Biochemist: The target is the quinol monooxygenase YgiN from Thermoactinomycetaceae: MNTHFGMYVKFTSHKGKRDLLVKELLTAAKNLQSIEGCLLYIINSSSSDENTVWVTEVWESPEAHKASLLLEESKAAIERAKNLIISVESIELSTIGGKGL

The starting design is an 81-residue minibinder: NSSFLSRRIRTIRMDSPEDLLEEMQDELDYLKESGEGDEDKIREVEKLIEQAEDVIDSGDEEGYYSFAFGIAIFFSALVSQ

Predicted starting complex, target first:
């Protein structure tokens, strides 16, 4: 059974900055539509914490994930987002499968 | 539970260079103690720690944020060869 490289990423934004962070993440997700190595990139606002955004990511491999950092669009998105974020928590997963994959 | 650590979870506070260095040092210690780290991976983490120290010492706050963001999201990819 082939597994993929998954991540849950929790972004905590500065107060009042969550909507701006979501806008940047949606731009990143749009740019990833042409990237075959990105299988899933879903942005979720927390229903219980107004400063929290969760991202569910699935990549074909860690190498595909690393390659996305080298894209000009990714670097630009990181630059715009870096001052919106207090903290980042990431959880690495072996994605086994499921609906949507 | 007390002797078993998951090193697949990272929390990086963007405004705390001390927390960043501590997380990176904890990863290095884990790799050395667990036997999961080969020599190349250990060397890559050591290089990243040196880079973190350099950017922190430079006083370049924008450079620090970019570096910390990279560690928070891409650490496993950055240490793979």
């Amino acid at each position: 059974m082939n597994t993929h490289f998954g991540m849950y990423v929790k972004f905590t934004s500065h107060k009042g900055k969550r909507d701006l962070l979501v806008k940047e993440l949606l731009t990143a997700a749009k740019n990833l539509q042409s990237i075959e190595g990105c299988l899933l990139y879903i942005i979720n606002s927390s229903s219980s914490d107004e400063n929290t955004v969760w991202v569910t990511e699935v990549w074909e491999s860690p190498e595909a994930h690393k390659a996305s950092l080298l894209l000009e669009e990714s670097k630009a998105a990181i630059e715009r987002a870096k001052n919106l974020i207090i903290s980042v928590e990431s959880i690495e997963l072996s994605t086994i499968g499921g609906k949507g994959l | 539970n007390s002797s078993f650590l998951s090193r697949r979870i990272r929390t990086i506070r963007m405004d705390s260079p001390e927390d960043l260095l501590e997380e990176m040092q904890d990863e290095l210690d884990y790799l050395k103690e667990s036997g999961e780290g080969d020599e190349d991976k250990i060397r890559e983490v050591e290089k990243l720690i040196e880079q973190a120290e350099d950017v922190i010492d430079s006083g370049d706050e924008e450079g620090y944020y970019s570096f910390a963001f990279g560690i928070a999201i891409f650490f496993s990819a950055l240490v793979s060869q």

Where do they meet?

Structural biologist: The binder's first strand and flanking loops pair, backbone to backbone, with the target strand running from Ile86 to Glu92. The binder's third helix lies against that sheet and the target helices bearing His65, Leu69, Ile78 and Lys82. All structures and outcomes here come from computation, with nothing measured experimentally. Each round mutates the reference, meaning the best binder so far.

Biochemist: Round one changes glutamate 62 to valine and isoleucine 73 to valine in the third helix. Glu62 forms a salt bridge with target Lys82 but sits near the like-charged Glu79; Ile73 packs against target Val9 and Val88. How does predicted affinity change?

Structural biologist: It falls sharply, and no reliable pose emerges. Losing a charge pair or shortening a packing side chain could each be responsible.

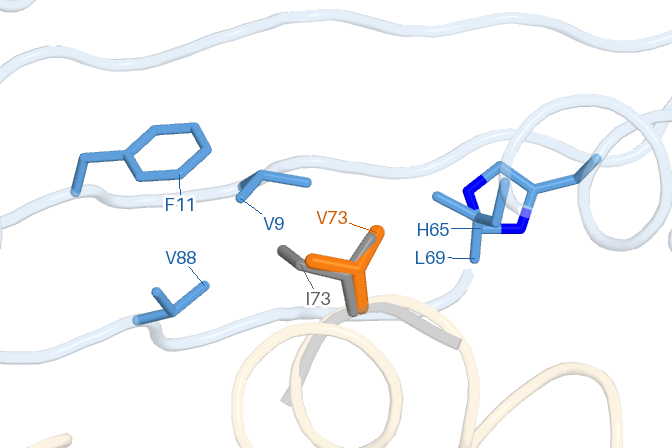
Isoleucine 73 to valine near target Val9 and Val88, with the old side chain gray, the new one orange and target residues blue. Each close-up shows one of several predicted models, with close polar atoms joined by dashes; the text counts only contacts that most of the models share.

Biochemist: Is isoleucine 12 to tyrosine an upgrade? This strand residue shares a backbone hydrogen bond with target Val88.

Structural biologist: No, it's a predicted downgrade, with an uncertain binding mode. Tyrosine can make the same backbone bond, so its bulk may be the trouble.

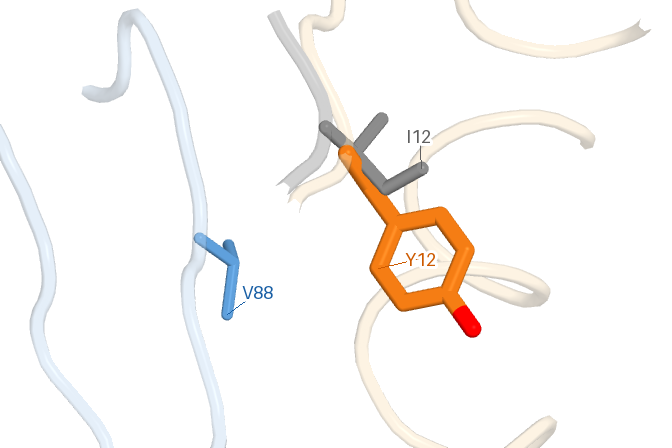
Isoleucine 12 to tyrosine beside target Val88.

Biochemist: Next come isoleucine 9 to threonine, aspartate 40 to glutamate and glycine 70 to arginine. The strand's Ile9 rests on target Ile91; the others, in the second and third helices, lack lasting target contacts. Do they hurt or help?

Structural biologist: They help greatly in the prediction, and this becomes the reference. Thr9 only grazes the target and Glu40 stays clear, while Arg70 packs against target Ile78. Binder Glu44 gains a salt bridge to target Lys66, and binder Ser66 a hydrogen bond to target Lys82. Binder Glu62 also escapes target Glu79, though a few contacts with the sheet go. Replacing glycine may steady the helix, but no mutation can be credited individually.

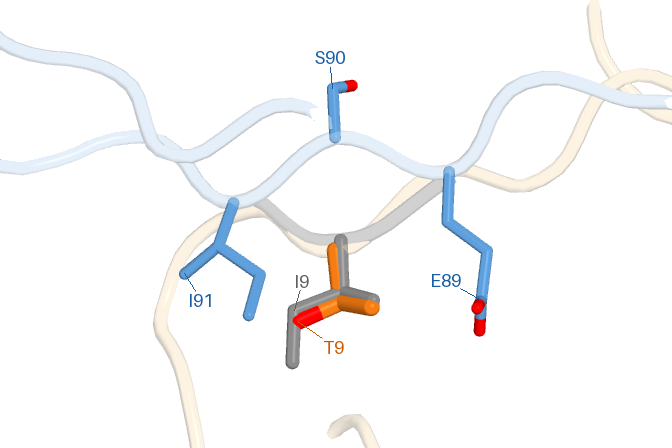
Isoleucine 9 to threonine near target Glu89, Ser90 and Ile91.

Biochemist: Take arginine 8 to lysine with tyrosine 65 to aspartate. Arg8, just before the strand, packs and pairs backbones with target Glu92; Tyr65, in the third helix, lies against target Lys82. Tighter or looser?

Structural biologist: Much looser, as predicted, with no dependable pose. Lysine keeps the charge, so I suspect the lost ring, which can cover a lysine's hydrocarbon stem as aspartate cannot.

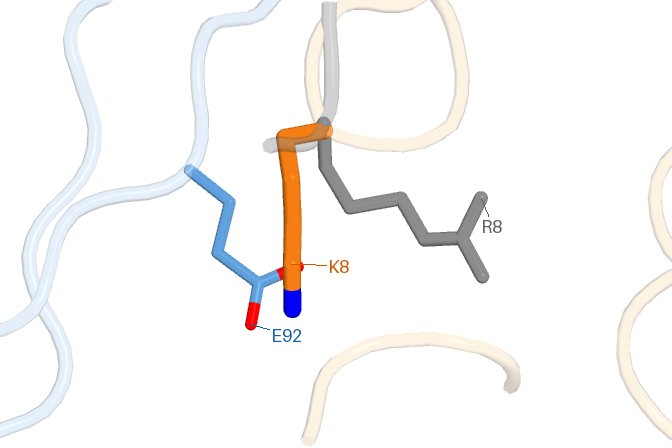
Arginine 8 to lysine beside target Glu92.

Biochemist: Now tyrosine 65 to aspartate joins threonine 9 to alanine and phenylalanine 74 to isoleucine. Tyr65 contacts target Lys82, Thr9 brushes target Ser90 and Ile91, and Phe74, in the third helix, packs against target Leu69. What happens to predicted affinity?

Structural biologist: It drops steeply, leaving the pose unsettled. Asp65 is again a suspect, but it never appears alone, and another aromatic ring is lost too.

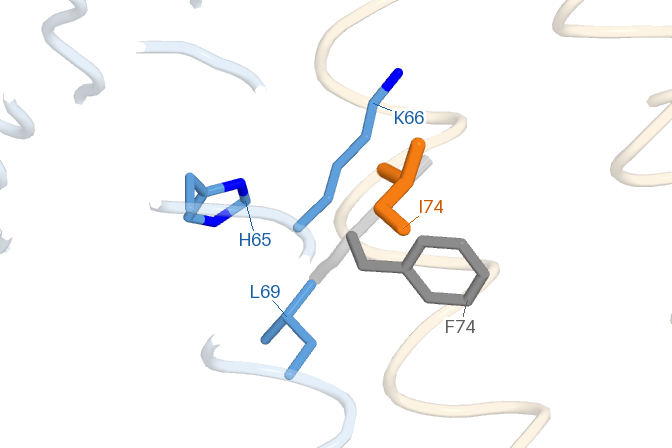
Phenylalanine 74 to isoleucine near target His65, Lys66 and Leu69.

Biochemist: Is arginine 13 to glutamate with glutamate 62 to tyrosine an upgrade? Arg13, on the strand, skims target Ile86 and Ser87. Glu62 holds target Lys82 through a salt bridge and a backbone hydrogen bond.

Structural biologist: No, it's a large predicted downgrade, without a trustworthy complex. Tyrosine cannot make that salt bridge, though the charge reversal at 13 may also matter.

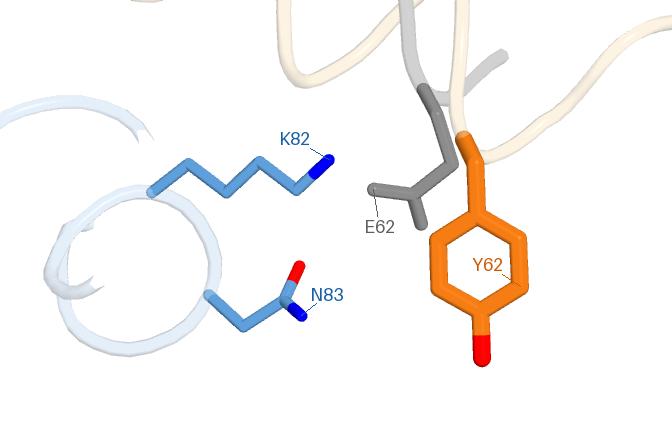
Glutamate 62 to tyrosine near target Lys82 and Asn83.

Biochemist: Does isoleucine 12 to threonine with arginine 13 to leucine hurt or help? Ile12 pairs with target Val88, and Arg13 lightly touches target Ile86 and Ser87.

Structural biologist: It hurts predicted binding badly, and the binder's placement is uncertain. Threonine suits strands, but its polarity may disturb local packing; the contacts don't settle it.

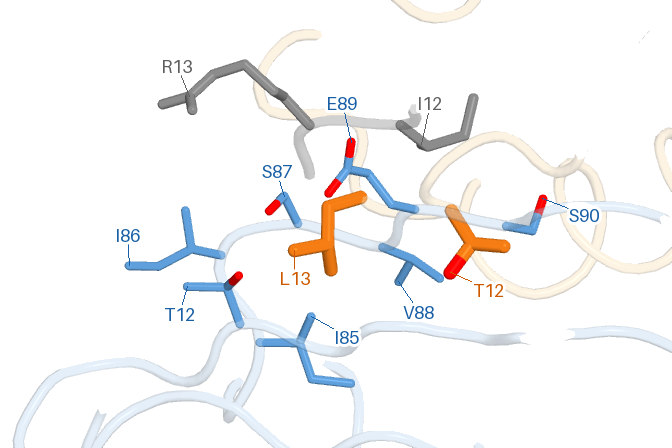
Isoleucine 12 to threonine and arginine 13 to leucine, laid onto the earlier design's pose along target Ile85 to Ser90.

Biochemist: What about phenylalanine 74 to arginine alone, replacing the ring against target Leu69? Tighter or looser?

Structural biologist: Far looser in the prediction, with no convincing pose. A flexible, charged side chain probably suits that leucine poorly, especially with target Lys66 nearby.

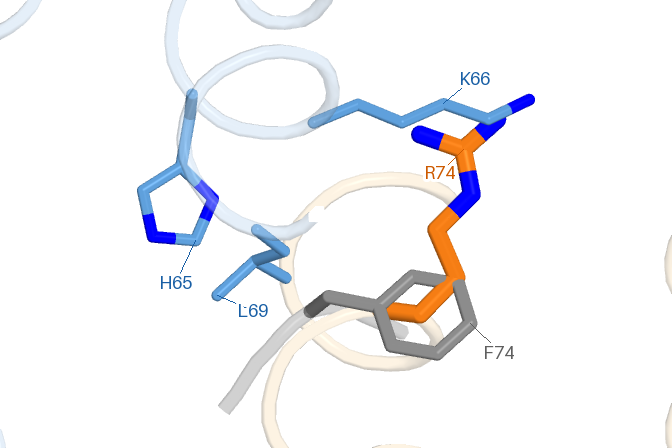
Phenylalanine 74 to arginine, laid onto the earlier design's pose near target His65, Lys66 and Leu69.

Biochemist: Consider isoleucine 12 to tyrosine, phenylalanine 69 to leucine and serine 76 to isoleucine. Ile12 pairs with target Val88. In the third helix, Phe69 packs against target Phe11, Ile78, Ala81, Lys82 and Ile85, and Ser76 against target Met7. How does predicted affinity respond?

Structural biologist: It falls a long way. Tyr12 keeps the backbone bond, Leu69 loses target Phe11 and Lys82, and Ile76 meets target Ser90. Hydrogen bonds from binder Arg8 to target Glu92, and from binder Glu62 and Ser66 to target Lys82, disappear. The binder probably sits less well overall, and Tyr12 is already unfavorable alone.

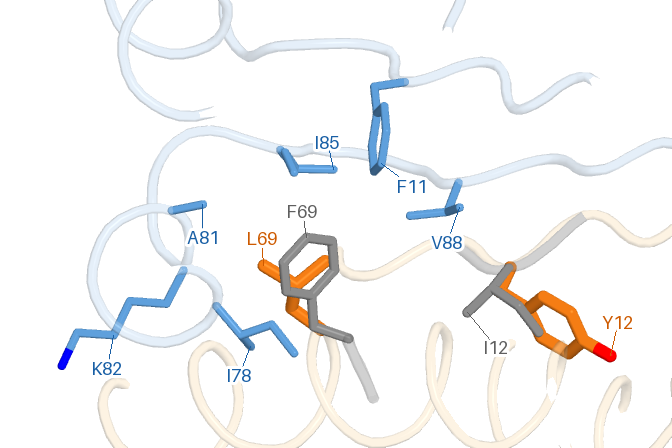
Phenylalanine 69 to leucine and isoleucine 12 to tyrosine, with target Phe11, Ile78, Ile85 and Val88.

Biochemist: Is arginine 13 to lysine with phenylalanine 74 to leucine an upgrade? Arg13 grazes target Ile86 and Ser87; Phe74 contacts target Leu69.

Structural biologist: No, the predicted downgrade is severe, and no firm pose appears. The lysine swap is conservative, which suggests that hydrophobicity without a ring isn't enough at 74.

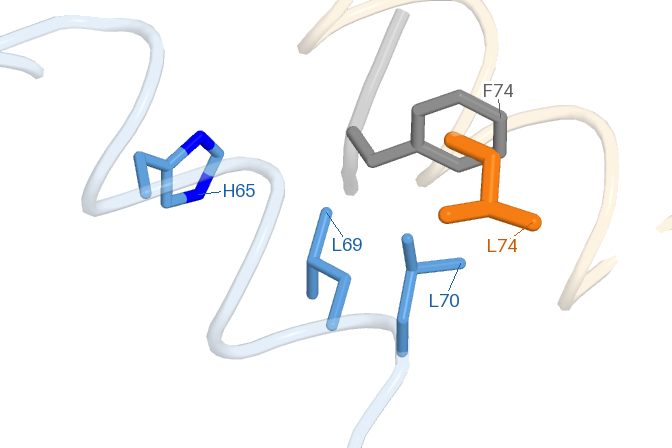
Phenylalanine 74 to leucine near target His65, Leu69 and Leu70.

Biochemist: Does arginine 13 to methionine hurt or help, given arginine's faint contact with target Ile86 and Ser87?

Structural biologist: It helps predicted binding and is carried into the reference. Met13 packs against target Ser87, perhaps because an uncharged, flexible chain settles more readily across the paired strands. The earlier variants at 13 all carried a second mutation, so they give no clean comparison.

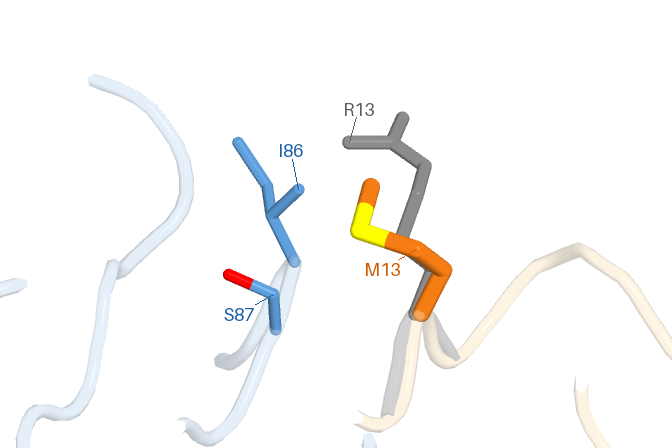
Arginine 13 to methionine beside target Ile86 and Ser87.

Biochemist: Serine 66, in the third helix, hydrogen-bonds to target Glu79 and Lys82. Is serine 66 to aspartate tighter or looser?

Structural biologist: It's predicted to be much looser. Asp66 loses both bonds and merely brushes target Ile78. Binder Thr9 gains some packing, but binder Phe69 slips off target Ala81 and Lys82, and binder Glu62 again approaches target Glu79. A hydroxyl can donate and accept hydrogen bonds, whereas a carboxylate probably repels Glu79.

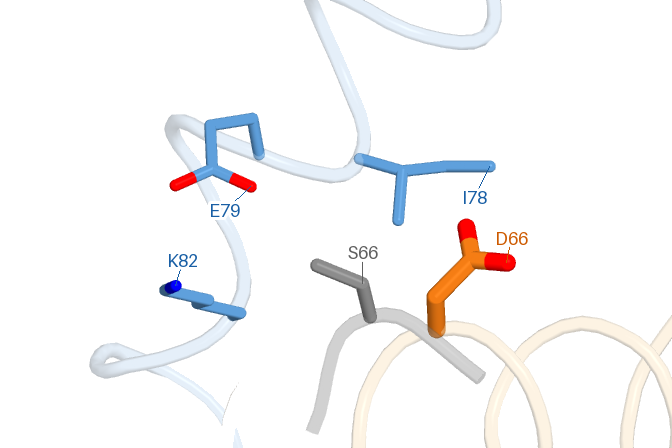
Serine 66 to aspartate near target Ile78, Glu79 and Lys82.

Biochemist: Next are methionine 14 to isoleucine, alanine 77 to isoleucine and leucine 78 to aspartate. Met14, just past the strand, packs on target Ile85 and Ile86 and pairs with the latter's backbone. In the third helix, Ala77 nestles among target Phe5, Pro62, His65 and Lys66, and Leu78 touches that lysine. Where does predicted affinity go?

Structural biologist: Sharply down, with no credible pose. Isoleucine may overfill the alanine's space, though either other mutation could also disrupt packing.

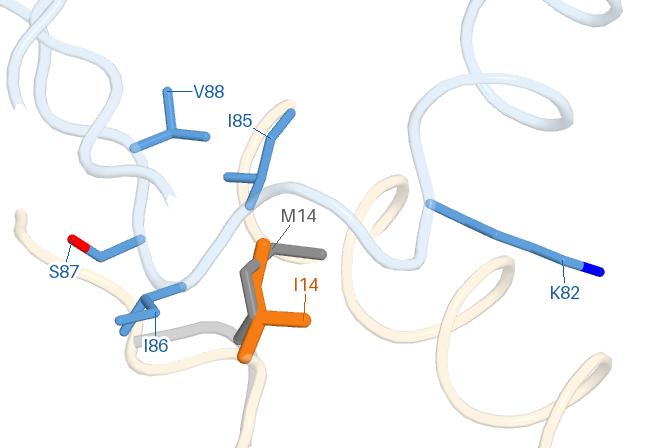
Methionine 14 to isoleucine near target Ile85 and Ile86.

Biochemist: Is serine 76 to isoleucine alone an upgrade? The serine just reaches target Phe5, Met7, Ser90 and Glu92.

Structural biologist: No, it's a predicted downgrade, although Ile76 packs against target Met7, Ser90, Ile91 and Glu92. Neighboring contacts reshuffle: binder Phe74 trades target His65 for Lys66, and binder Arg70 leaves target Leu69. The branched side chain may nudge the helix while covering polar groups it cannot satisfy.

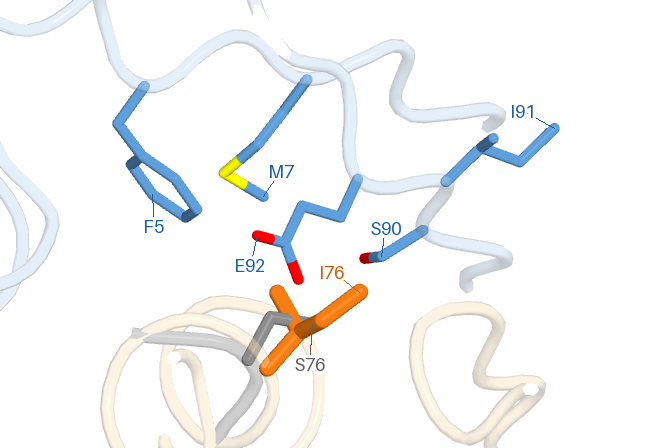
Serine 76 to isoleucine among target Met7, Ser90, Ile91 and Glu92.

Biochemist: Now phenylalanine 69 to leucine comes with phenylalanine 74 to tryptophan. Phe69 contacts target Phe11, Ile78, Ala81, Lys82, Ile85 and Val88; Phe74 contacts target His65 and Leu69. Do they hurt or help?

Structural biologist: They help in the prediction, and both enter the reference. Leu69 gives up target Phe11 and Val88 but keeps the rest. Trp74 spreads across target His65, Lys66, Ser68, Leu69, Ser74 and Ile78, hydrogen-bonding to Ser68 and the His65 backbone. Its broad ring and NH donor plausibly explain the gain, although neither mutation is isolated.

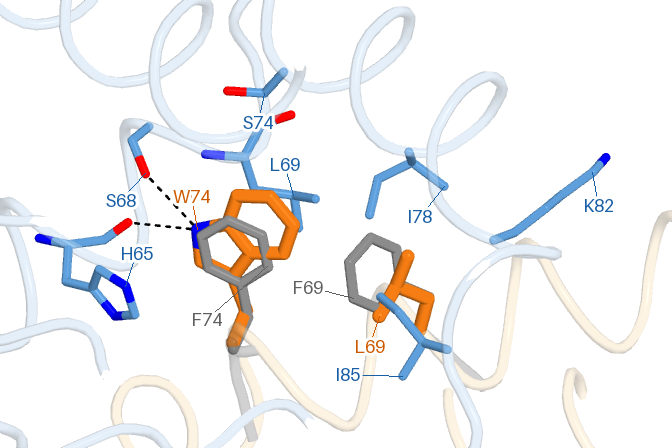
Phenylalanine 69 to leucine and phenylalanine 74 to tryptophan, with target His65, Ser68, Leu69, Ile78 and Ile85.

Biochemist: The strand's threonine 11 hardly touches target Val88 and Glu89. Is threonine 11 to phenylalanine tighter or looser?

Structural biologist: Far looser by prediction, with the binding mode in doubt. Such light contacts don't explain it, though a bulky ring might hinder strand pairing.

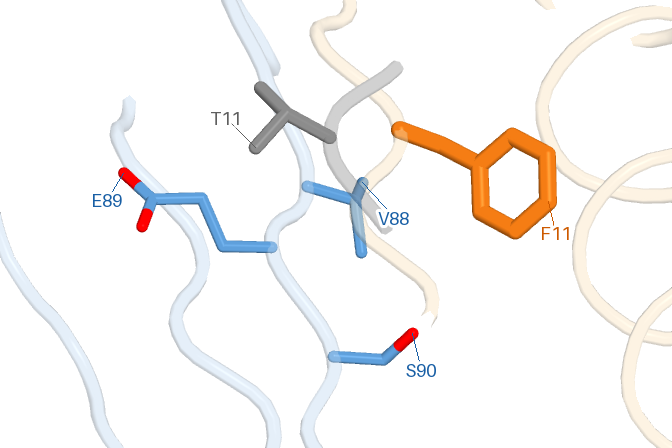
Threonine 11 to phenylalanine, laid onto the earlier design's pose near target Val88, Glu89 and Ser90.

Biochemist: How does predicted affinity change with isoleucine 12 to valine and serine 76 to asparagine? Ile12 pairs with target Val88, while Ser76 skims target Phe5, Met7, Ser90 and Glu92.

Structural biologist: It holds about steady, so the reference stays. Val12 preserves the backbone bond, and Asn76 hydrogen-bonds to target Ser90. Both keep the original character, which may explain the tolerance, though opposing effects could cancel.

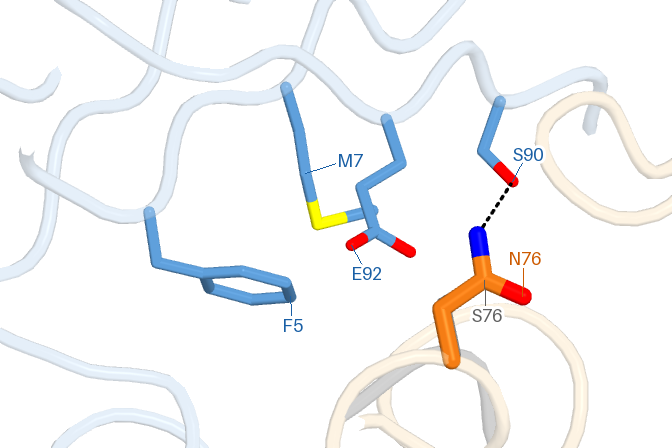
Serine 76 to asparagine near target Met7, Ser90 and Glu92.

Biochemist: Is glutamate 62 to tryptophan an upgrade? Glu62 has its salt bridge and backbone bond with target Lys82, plus a hydrogen bond to target Asn83.

Structural biologist: No, it's a major predicted downgrade. Trp62 packs against target Glu79 and Lys82 and keeps the backbone bond, but loses the other polar links. Binder Ser66 also releases target Lys82, and binder Ala77 and Ser80 leave target Pro62. Extra packing apparently cannot replace the charge pair, consistent with the valine and tyrosine variants.

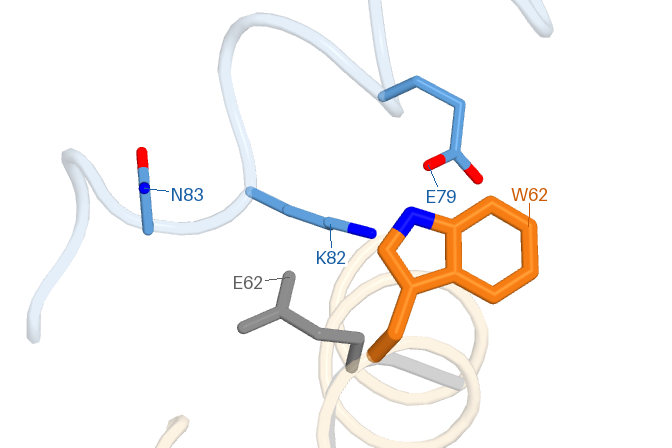
Glutamate 62 to tryptophan near target Glu79, Lys82 and Asn83.

Biochemist: Which design is best overall?

Structural biologist: The one from round fifteen, carrying Thr9, Met13, Glu40, Leu69, Arg70 and Trp74. Its modelled interface is confident, and its predicted binding is far better than the start's: NSSFLSRRTRTIMMDSPEDLLEEMQDELDYLKESGEGDEEKIREVEKLIEQAEDVIDSGDEEGYYSFALRIAIWFSALVSQ

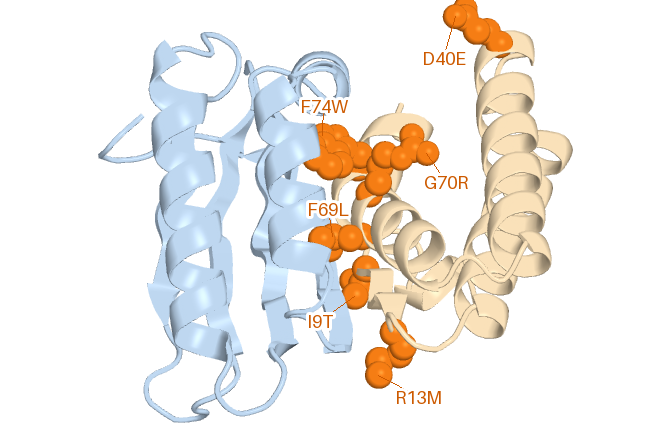
The final complex, with the target pale blue, the binder pale orange and side chains that differ from the start as orange spheres.

Biochemist: So what does this target want from a binder?

Structural biologist: The predictions favor a strand whose backbone, at binder positions 8, 10, 12 and 14, pairs with target Glu92, Ser90, Val88 and Ile86. They prefer isoleucine or valine at 12 and methionine at 13, and disfavor phenylalanine at 11 and tyrosine at 12.

Around target Lys82, they favor binder Glu62 for charge, Ser66 for hydrogen bonding and probably Tyr65 for packing. Avoid a hydrophobic replacement at 62 or aspartate at 66.

Further along the helix, they favor a hydrophobic side chain at 69 against target Ile78 and Ile85, and an aromatic one at 74 against target His65 and Leu69, with leucine and tryptophan the best pair tried. Binder Arg70 also meets target Leu69, and binder Glu44 pairs with target Lys66. Keep 76 small and polar, and probably keep 77 small. Avoid arginine at 74, and be wary of added bulk that gains local packing while displacing neighboring contacts.